# Exploring a minibinder against thioredoxin reductase

The target is thioredoxin reductase: MAKLENVIIIGAGPAGISAALYLARGNMNPLLIYDGTGALEKAEKIENYYGLSAPLSGSELFETGLSQVKALGVRTVEAQVLGLGGFDTFEIKTTEGTFESRSVILATGGKRKAPQIPGLKEFEGRGVSYCAVCDAFFYRGKDVAVLGNSDFALHEAEELSNTAGSVTIYTDGQEPNFSREPSMEVNTMKIQAIEGDGKVSGLRLGEELKATDIESGAFKGAEGVFVALGTAGSGELARQIGAELTEKRNIQVNSSMETTVPGLFAAGDCTGGLLQIAKAVYEGAQAGISAGKYVRSLK

The starting minibinder: DEKREEEFEKLEELFDKYKASGYSLEYYQKFKKYFKEIVKKMSEEEKYELFEFVRDKGNVQQYVKLYNFIQKN

All structures and outcomes here are computed predictions, and none has been checked by experiment.

## 1. Leu25Arg

What does Leu25Arg do in the binder's second helix?

Result: It is predicted to be tolerated, and the starting design remains the reference, the best design so far. Arginine keeps leucine's contacts with target Pro262 and Tyr294 and also reaches target Leu298. Its hydrocarbon stem probably stands in for leucine.

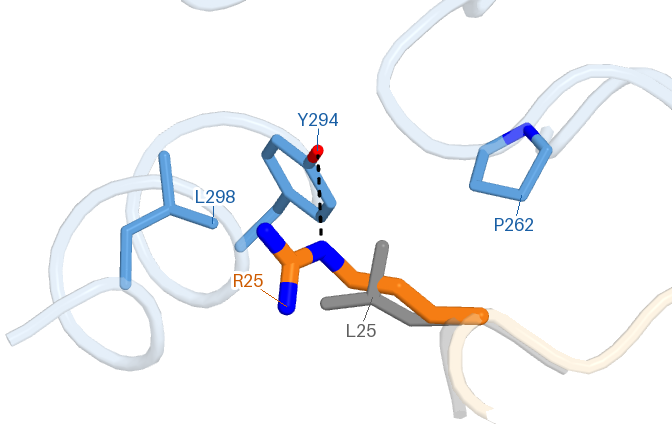
Leu25Arg beside target Pro262, Tyr294 and Leu298, with the old side chain gray, the new one orange and target residues blue. Dashes in these pictures mark polar contacts in a single prediction; the text follows the consensus of the predictions, so the two can differ.

## 2. Lys65Ile

How does Lys65Ile fare in helix 4?

Result: The substitution is predicted to stabilize the complex, and this mutant becomes the reference. Both side chains lie against target Phe87, but isoleucine plausibly suits the nonpolar ring better because it brings no charge that needs water.

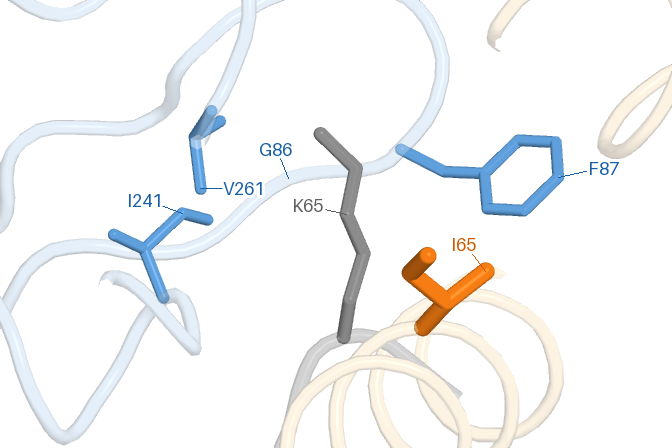
Lys65Ile with target Gly86, Phe87, Ile241 and Val261.

## 3. Lys19Asn

Does Lys19Asn, in helix 1, make a difference?

Result: It is predicted to be damaging and is dropped. Lysine only brushes target Glu244, while asparagine has no lasting contact. Lost charge attraction may be the cause, although binder Gln61 and Asn68 gain hydrogen bonds to the target backbone.

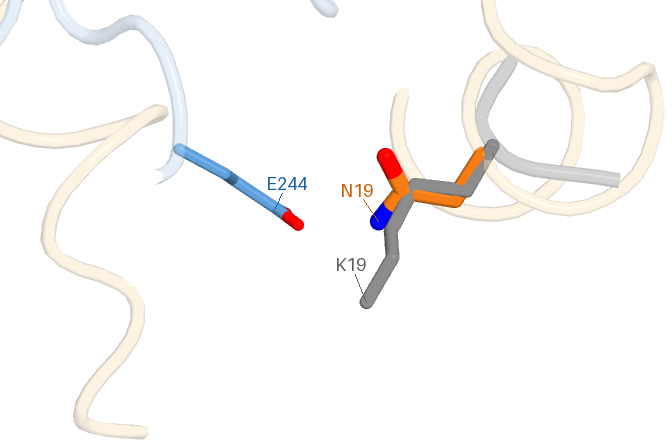
Lys19Asn near target Glu244.

## 4. Gln61Ala, Tyr63Thr, Lys72Ser

What if Gln61Ala, Tyr63Thr and Lys72Ser shorten side chains along helix 4?

Result: The set is predicted to be tolerated, leaving the reference unchanged. Ala61 still meets target Gly242 and Thr63 target Phe138, but both positions lose hydrogen bonds to the target backbone, and the salt bridge to target Glu91 goes with Lys72. New contacts, including binder Ile70 against target Phe137, may compensate.

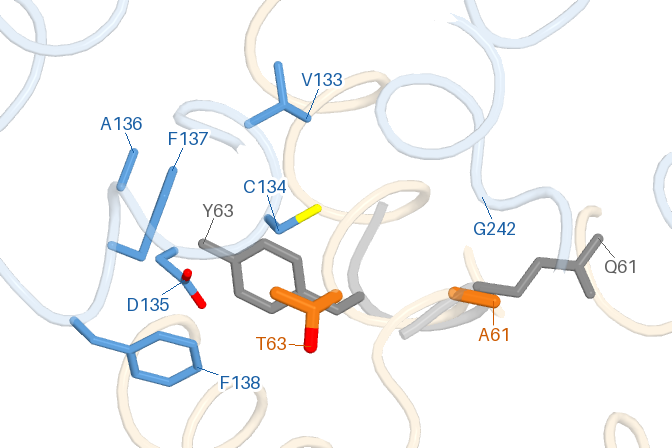
Tyr63Thr and Gln61Ala with target Cys134, Phe137, Phe138 and Gly242.

## 5. Lys19Glu, Tyr63Gln, Asn68Asp

How does Lys19Glu combine with Tyr63Gln and Asn68Asp in helix 4?

Result: This mutant is predicted to destabilize the complex and is set aside. Tyr63 rests on target Cys134, Phe137 and Phe138, a patch that glutamine merely grazes. Glu19 loses touch with target Glu244, and Asp68 only skims target Phe87. Since threonine at 63 appears in a tolerated mutant, the missing ring need not be the cause.

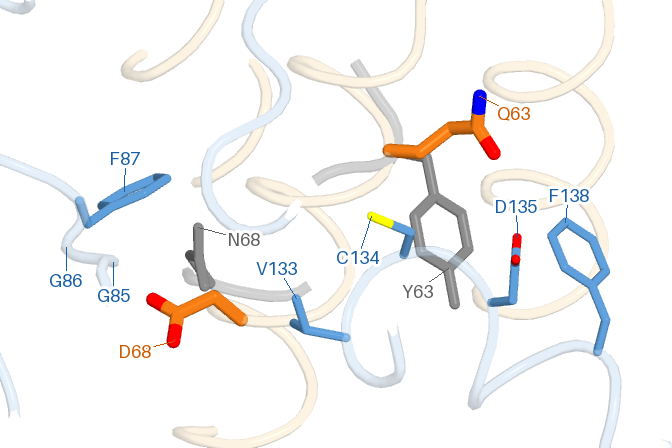
Tyr63Gln and Asn68Asp with target Phe87, Cys134 and Phe138.

## 6. Glu52Lys

What follows from the charge reversal Glu52Lys in helix 3?

Result: The predicted effect is neutral, so the reference stands. Unlike glutamate, lysine reaches target Phe137, and binder Lys19 gains a salt bridge to target Glu244. Losses elsewhere, such as binder Tyr63 leaving target Phe138, may cancel these gains.

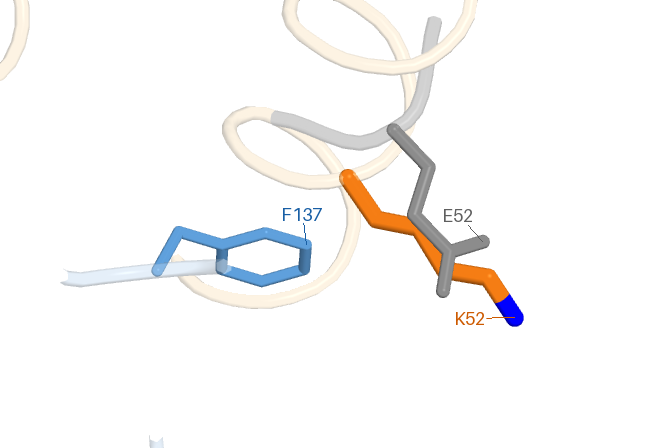
Glu52Lys beside target Phe137.

## 7. Tyr23Asn, Gln61His, Lys72Arg

What happens with Tyr23Asn in the first loop, plus Gln61His and Lys72Arg?

Result: They are predicted to be tolerated, but are not carried forward. Asn23 stays against target Thr260 while losing the hydrogen bond to target Glu244. His61 bonds to the backbone of target Gly242 and Ala243 instead of Thr260, and Arg72 preserves the salt bridge to target Glu91. It looks like an even exchange of polar contacts.

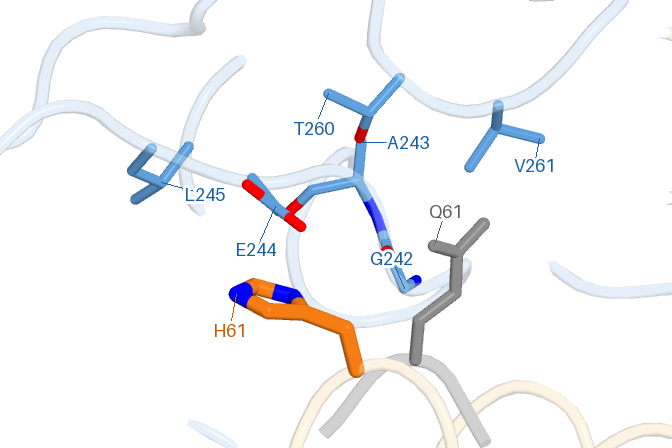
Gln61His with target Gly242, Ala243, Glu244 and Thr260.

## 8. Lys32Glu, Phe69Ile

How do Lys32Glu in helix 2 and Phe69Ile in helix 4 fare together?

Result: The pair is predicted to be damaging and is discarded. Both positions still touch target Phe87, but Glu32 loses the hydrogen bond to its backbone and brings negative charge near target Asp88. Binder Phe35 and Ile65 also leave that ring, so repulsion and looser packing may both contribute.

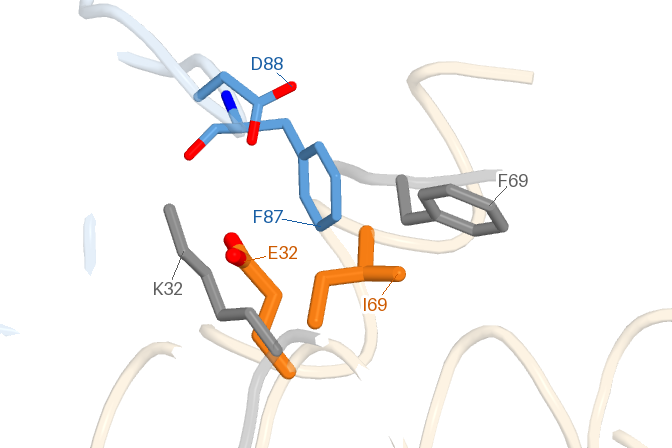
Lys32Glu and Phe69Ile with target Phe87 and Asp88.

## 9. Phe69Trp

What does the larger ring of Phe69Trp do?

Result: It is predicted to be tolerated, and the reference keeps phenylalanine. Either ring leans on target Phe87, suggesting room for extra bulk but little reward for it.

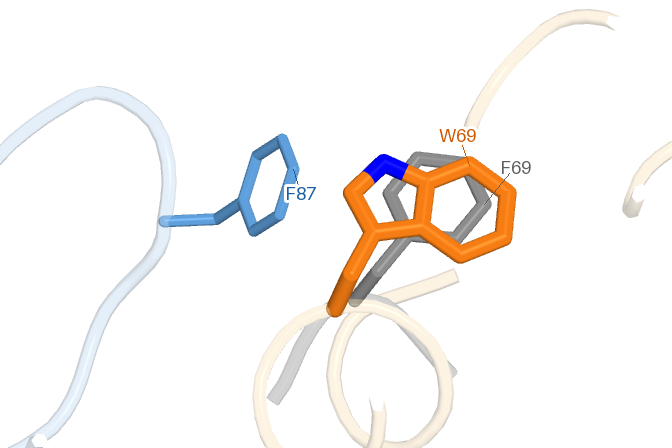
Phe69Trp beside target Phe87.

## 10. Arg55Tyr

Does Arg55Tyr matter in helix 3?

Result: Predicted stability hardly moves, and the reference holds. Tyrosine takes over arginine's contact with target Phe138 while binder Tyr63 loses its own, so one ring may simply be replacing another.

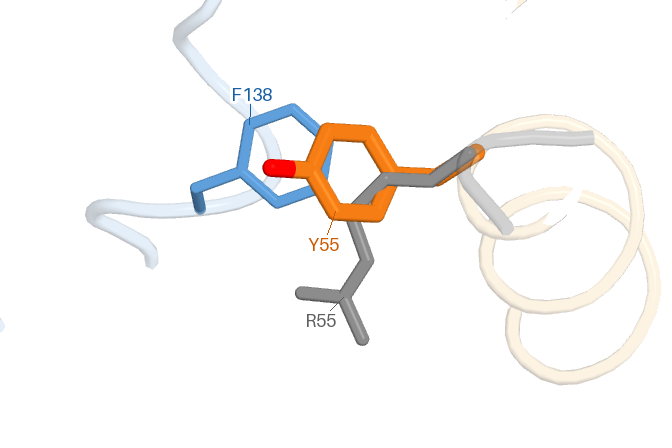
Arg55Tyr beside target Phe138.

## 11. Ser24Thr, Val60Glu, Tyr63Phe

What comes of Ser24Thr in the first loop with Val60Glu and Tyr63Phe in helix 4?

Result: The combination is predicted to be advantageous and becomes the reference. Where valine only grazes target Cys134, Glu60 settles against it and forms a salt bridge with target Arg239, despite lying near target Asp135. Phe63 covers target Cys134, Phe137 and Phe138 without tyrosine's hydrogen bond, and Thr24 stays peripheral. The salt bridge may help, but its effect is not isolated.

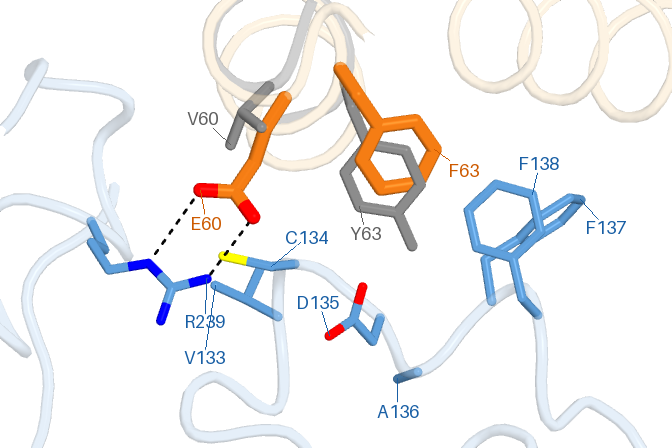
Tyr63Phe and Val60Glu with target Cys134, Asp135, Phe137, Phe138 and Arg239.

## 12. Tyr18Phe, Tyr28Phe

What if Tyr18Phe and Tyr28Phe remove hydroxyls from helices 1 and 2?

Result: Together they are predicted to stabilize the complex, and both join the reference. The rings remain against target Pro262. Position 18 loses its hydrogen bond to the backbone of target Thr260, while binder Gln61 gains one there. The proline's nonpolar surface may favor rings with no hydroxyl to bury.

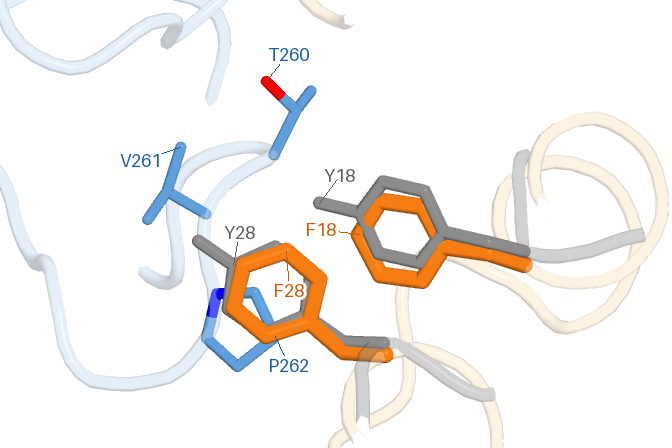
Tyr18Phe and Tyr28Phe with target Thr260, Val261 and Pro262.

## 13. Phe28His, Tyr48Lys, Phe63Asp, Phe69Ser

How does the complex respond to Phe28His, Tyr48Lys, Phe63Asp and Phe69Ser, spread over helices 2 to 4?

Result: The mutant is predicted to be severely damaging and is rejected. In the reference, these rings cover target Pro262, Phe137, Phe138 and Phe87. The mutant cannot be placed reliably, so its contacts are unknown, but turning them all polar probably removes too much hydrophobic surface.

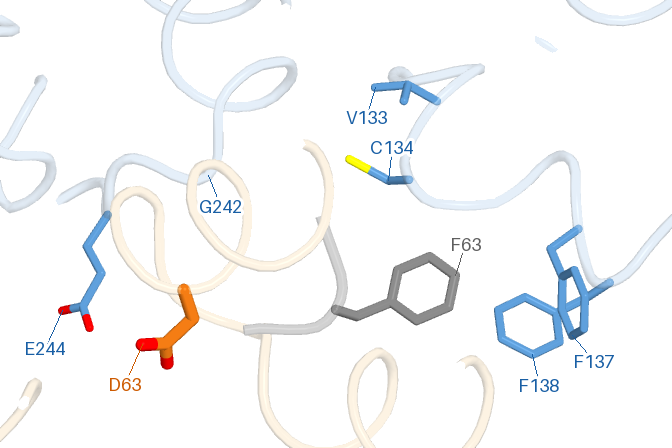
Phe63Asp, laid onto the earlier design's pose, with target Cys134, Phe137 and Phe138.

## 14. Lys36Arg, Glu49Ala, Val64Ala, Phe69Ala

What about Lys36Arg, Glu49Ala, Val64Ala and Phe69Ala, in the same helices?

Result: These are predicted to be advantageous, giving a new reference. Arg36 retains lysine's contact with target Phe87 and salt bridge to target Asp88, while position 49 stays off the interface. Ala64 gives up valine's packing around target Ile241, and Ala69 fits against target Gly86 and Phe87.

The binder shifts, and its Glu44 gains a salt bridge to target Arg140. Smaller side chains may let helix 4 reseat, though no single substitution can take the credit.

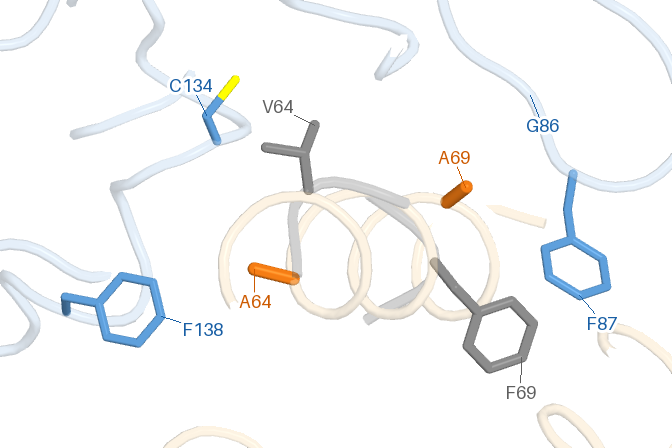
Val64Ala and Phe69Ala, with the old binder laid onto the new pose, beside target Gly86, Phe87, Cys134 and Phe138.

## 15. Phe28Tyr, Arg36Tyr, Gln61Leu, Ala64Val

What do the reversions Phe28Tyr and Ala64Val do alongside Arg36Tyr and Gln61Leu?

Result: They are predicted to destabilize the complex, so the reference stays. Tyr28 still meets target Pro262, and Val64 rests on target Phe138. Tyr36 and Leu61 preserve packing but lose, respectively, the salt bridge to target Asp88 and the hydrogen bond to target Asp135. Depriving those aspartates of partners may explain the decline.

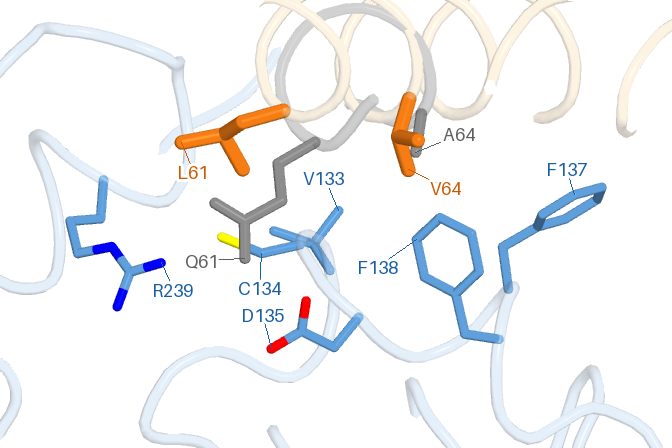
Gln61Leu and Ala64Val with target Cys134, Asp135 and Phe138.

## 16. Met42Tyr, Lys57Arg, Asn59Thr

How do Met42Tyr in a loop, Lys57Arg in helix 3 and Asn59Thr in helix 4 fare?

Result: The set is predicted to be damaging and is not kept. None of these positions has a steady target contact before or after, so direct contacts offer no explanation. The binder does shift, separating its Glu44 from target Arg140.

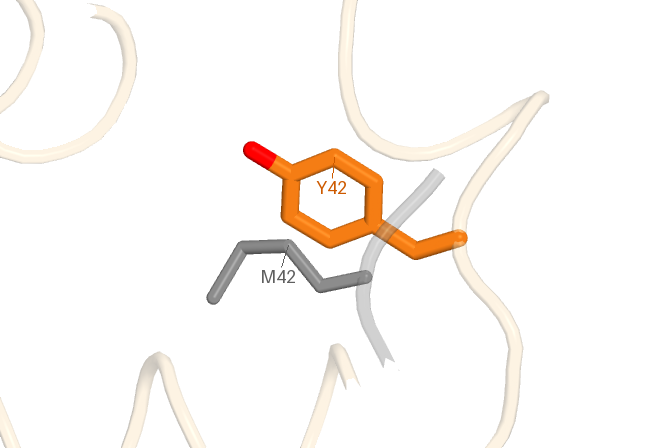
Met42Tyr, with no target residue close enough to be drawn.

## 17. Lys19Glu, Glu60Gln, Lys72Gly

What happens when Lys19Glu, Glu60Gln and Lys72Gly alter charges on helices 1 and 4?

Result: The mutant is predicted to destabilize the complex greatly and is dropped. Glu19 puts negative charge near target Glu244, Gln60 leaves target Phe138, and Gly72 loses lysine's salt bridge, now to target Glu159. The binder shifts as well. Repulsion, lost pairing and glycine's weak helix preference could all contribute.

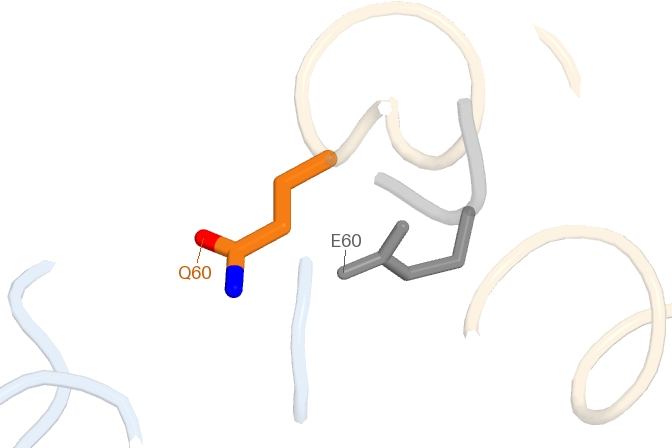
Glu60Gln, with the old binder laid onto the new pose and no target residue near enough to show.

## The final design and what the target favors

Mutant 14 is the best overall, with a confidently modelled interface predicted to be far better than the starting one: DEKREEEFEKLEELFDKFKASGYTLEYFQKFKKYFREIVKKMSEEEKYALFEFVRDKGNEQQFAILYNAIQKN

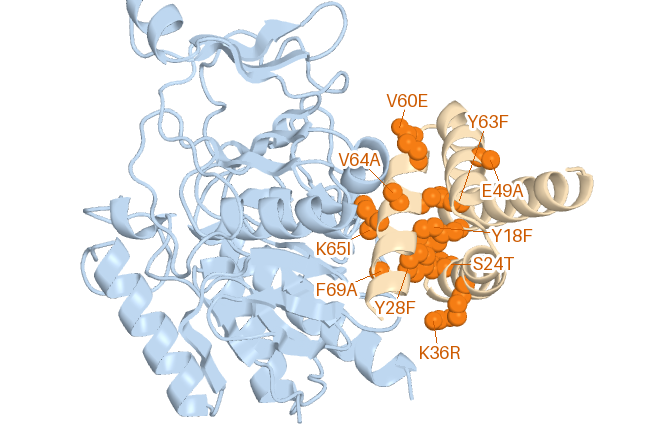
The final complex, with the target pale blue, the binder pale orange and side chains that differ from the start as orange spheres.

The predictions favor nonpolar cover for the target's hydrophobic patches. Binder Phe18, Leu25 and Phe28 surround target Pro262, with phenylalanines preferred to tyrosines as a pair. Binder Phe35, Leu66, Ala69 and Ile70 meet target Phe87, while binder Tyr48 and Phe51 cover the target's Phe137 and Phe138 patch. Binder position 65 favors isoleucine over lysine and ends up against target Val133, Cys134 and Ile241. Bulk is not needed everywhere, since alanines serve at 64 and 69 in the final pose.

Around these patches, the predictions favor complementary polar partners: binder Arg36 with target Asp88, binder Glu44 with target Arg140, binder Gln61 with target Asp135, and binder Lys72 with target Glu159. They argue against replacing binder Lys19 with asparagine and, judging from combined substitutions, against placing acids near target Asp88 or Glu244 or making several interface aromatics polar at once.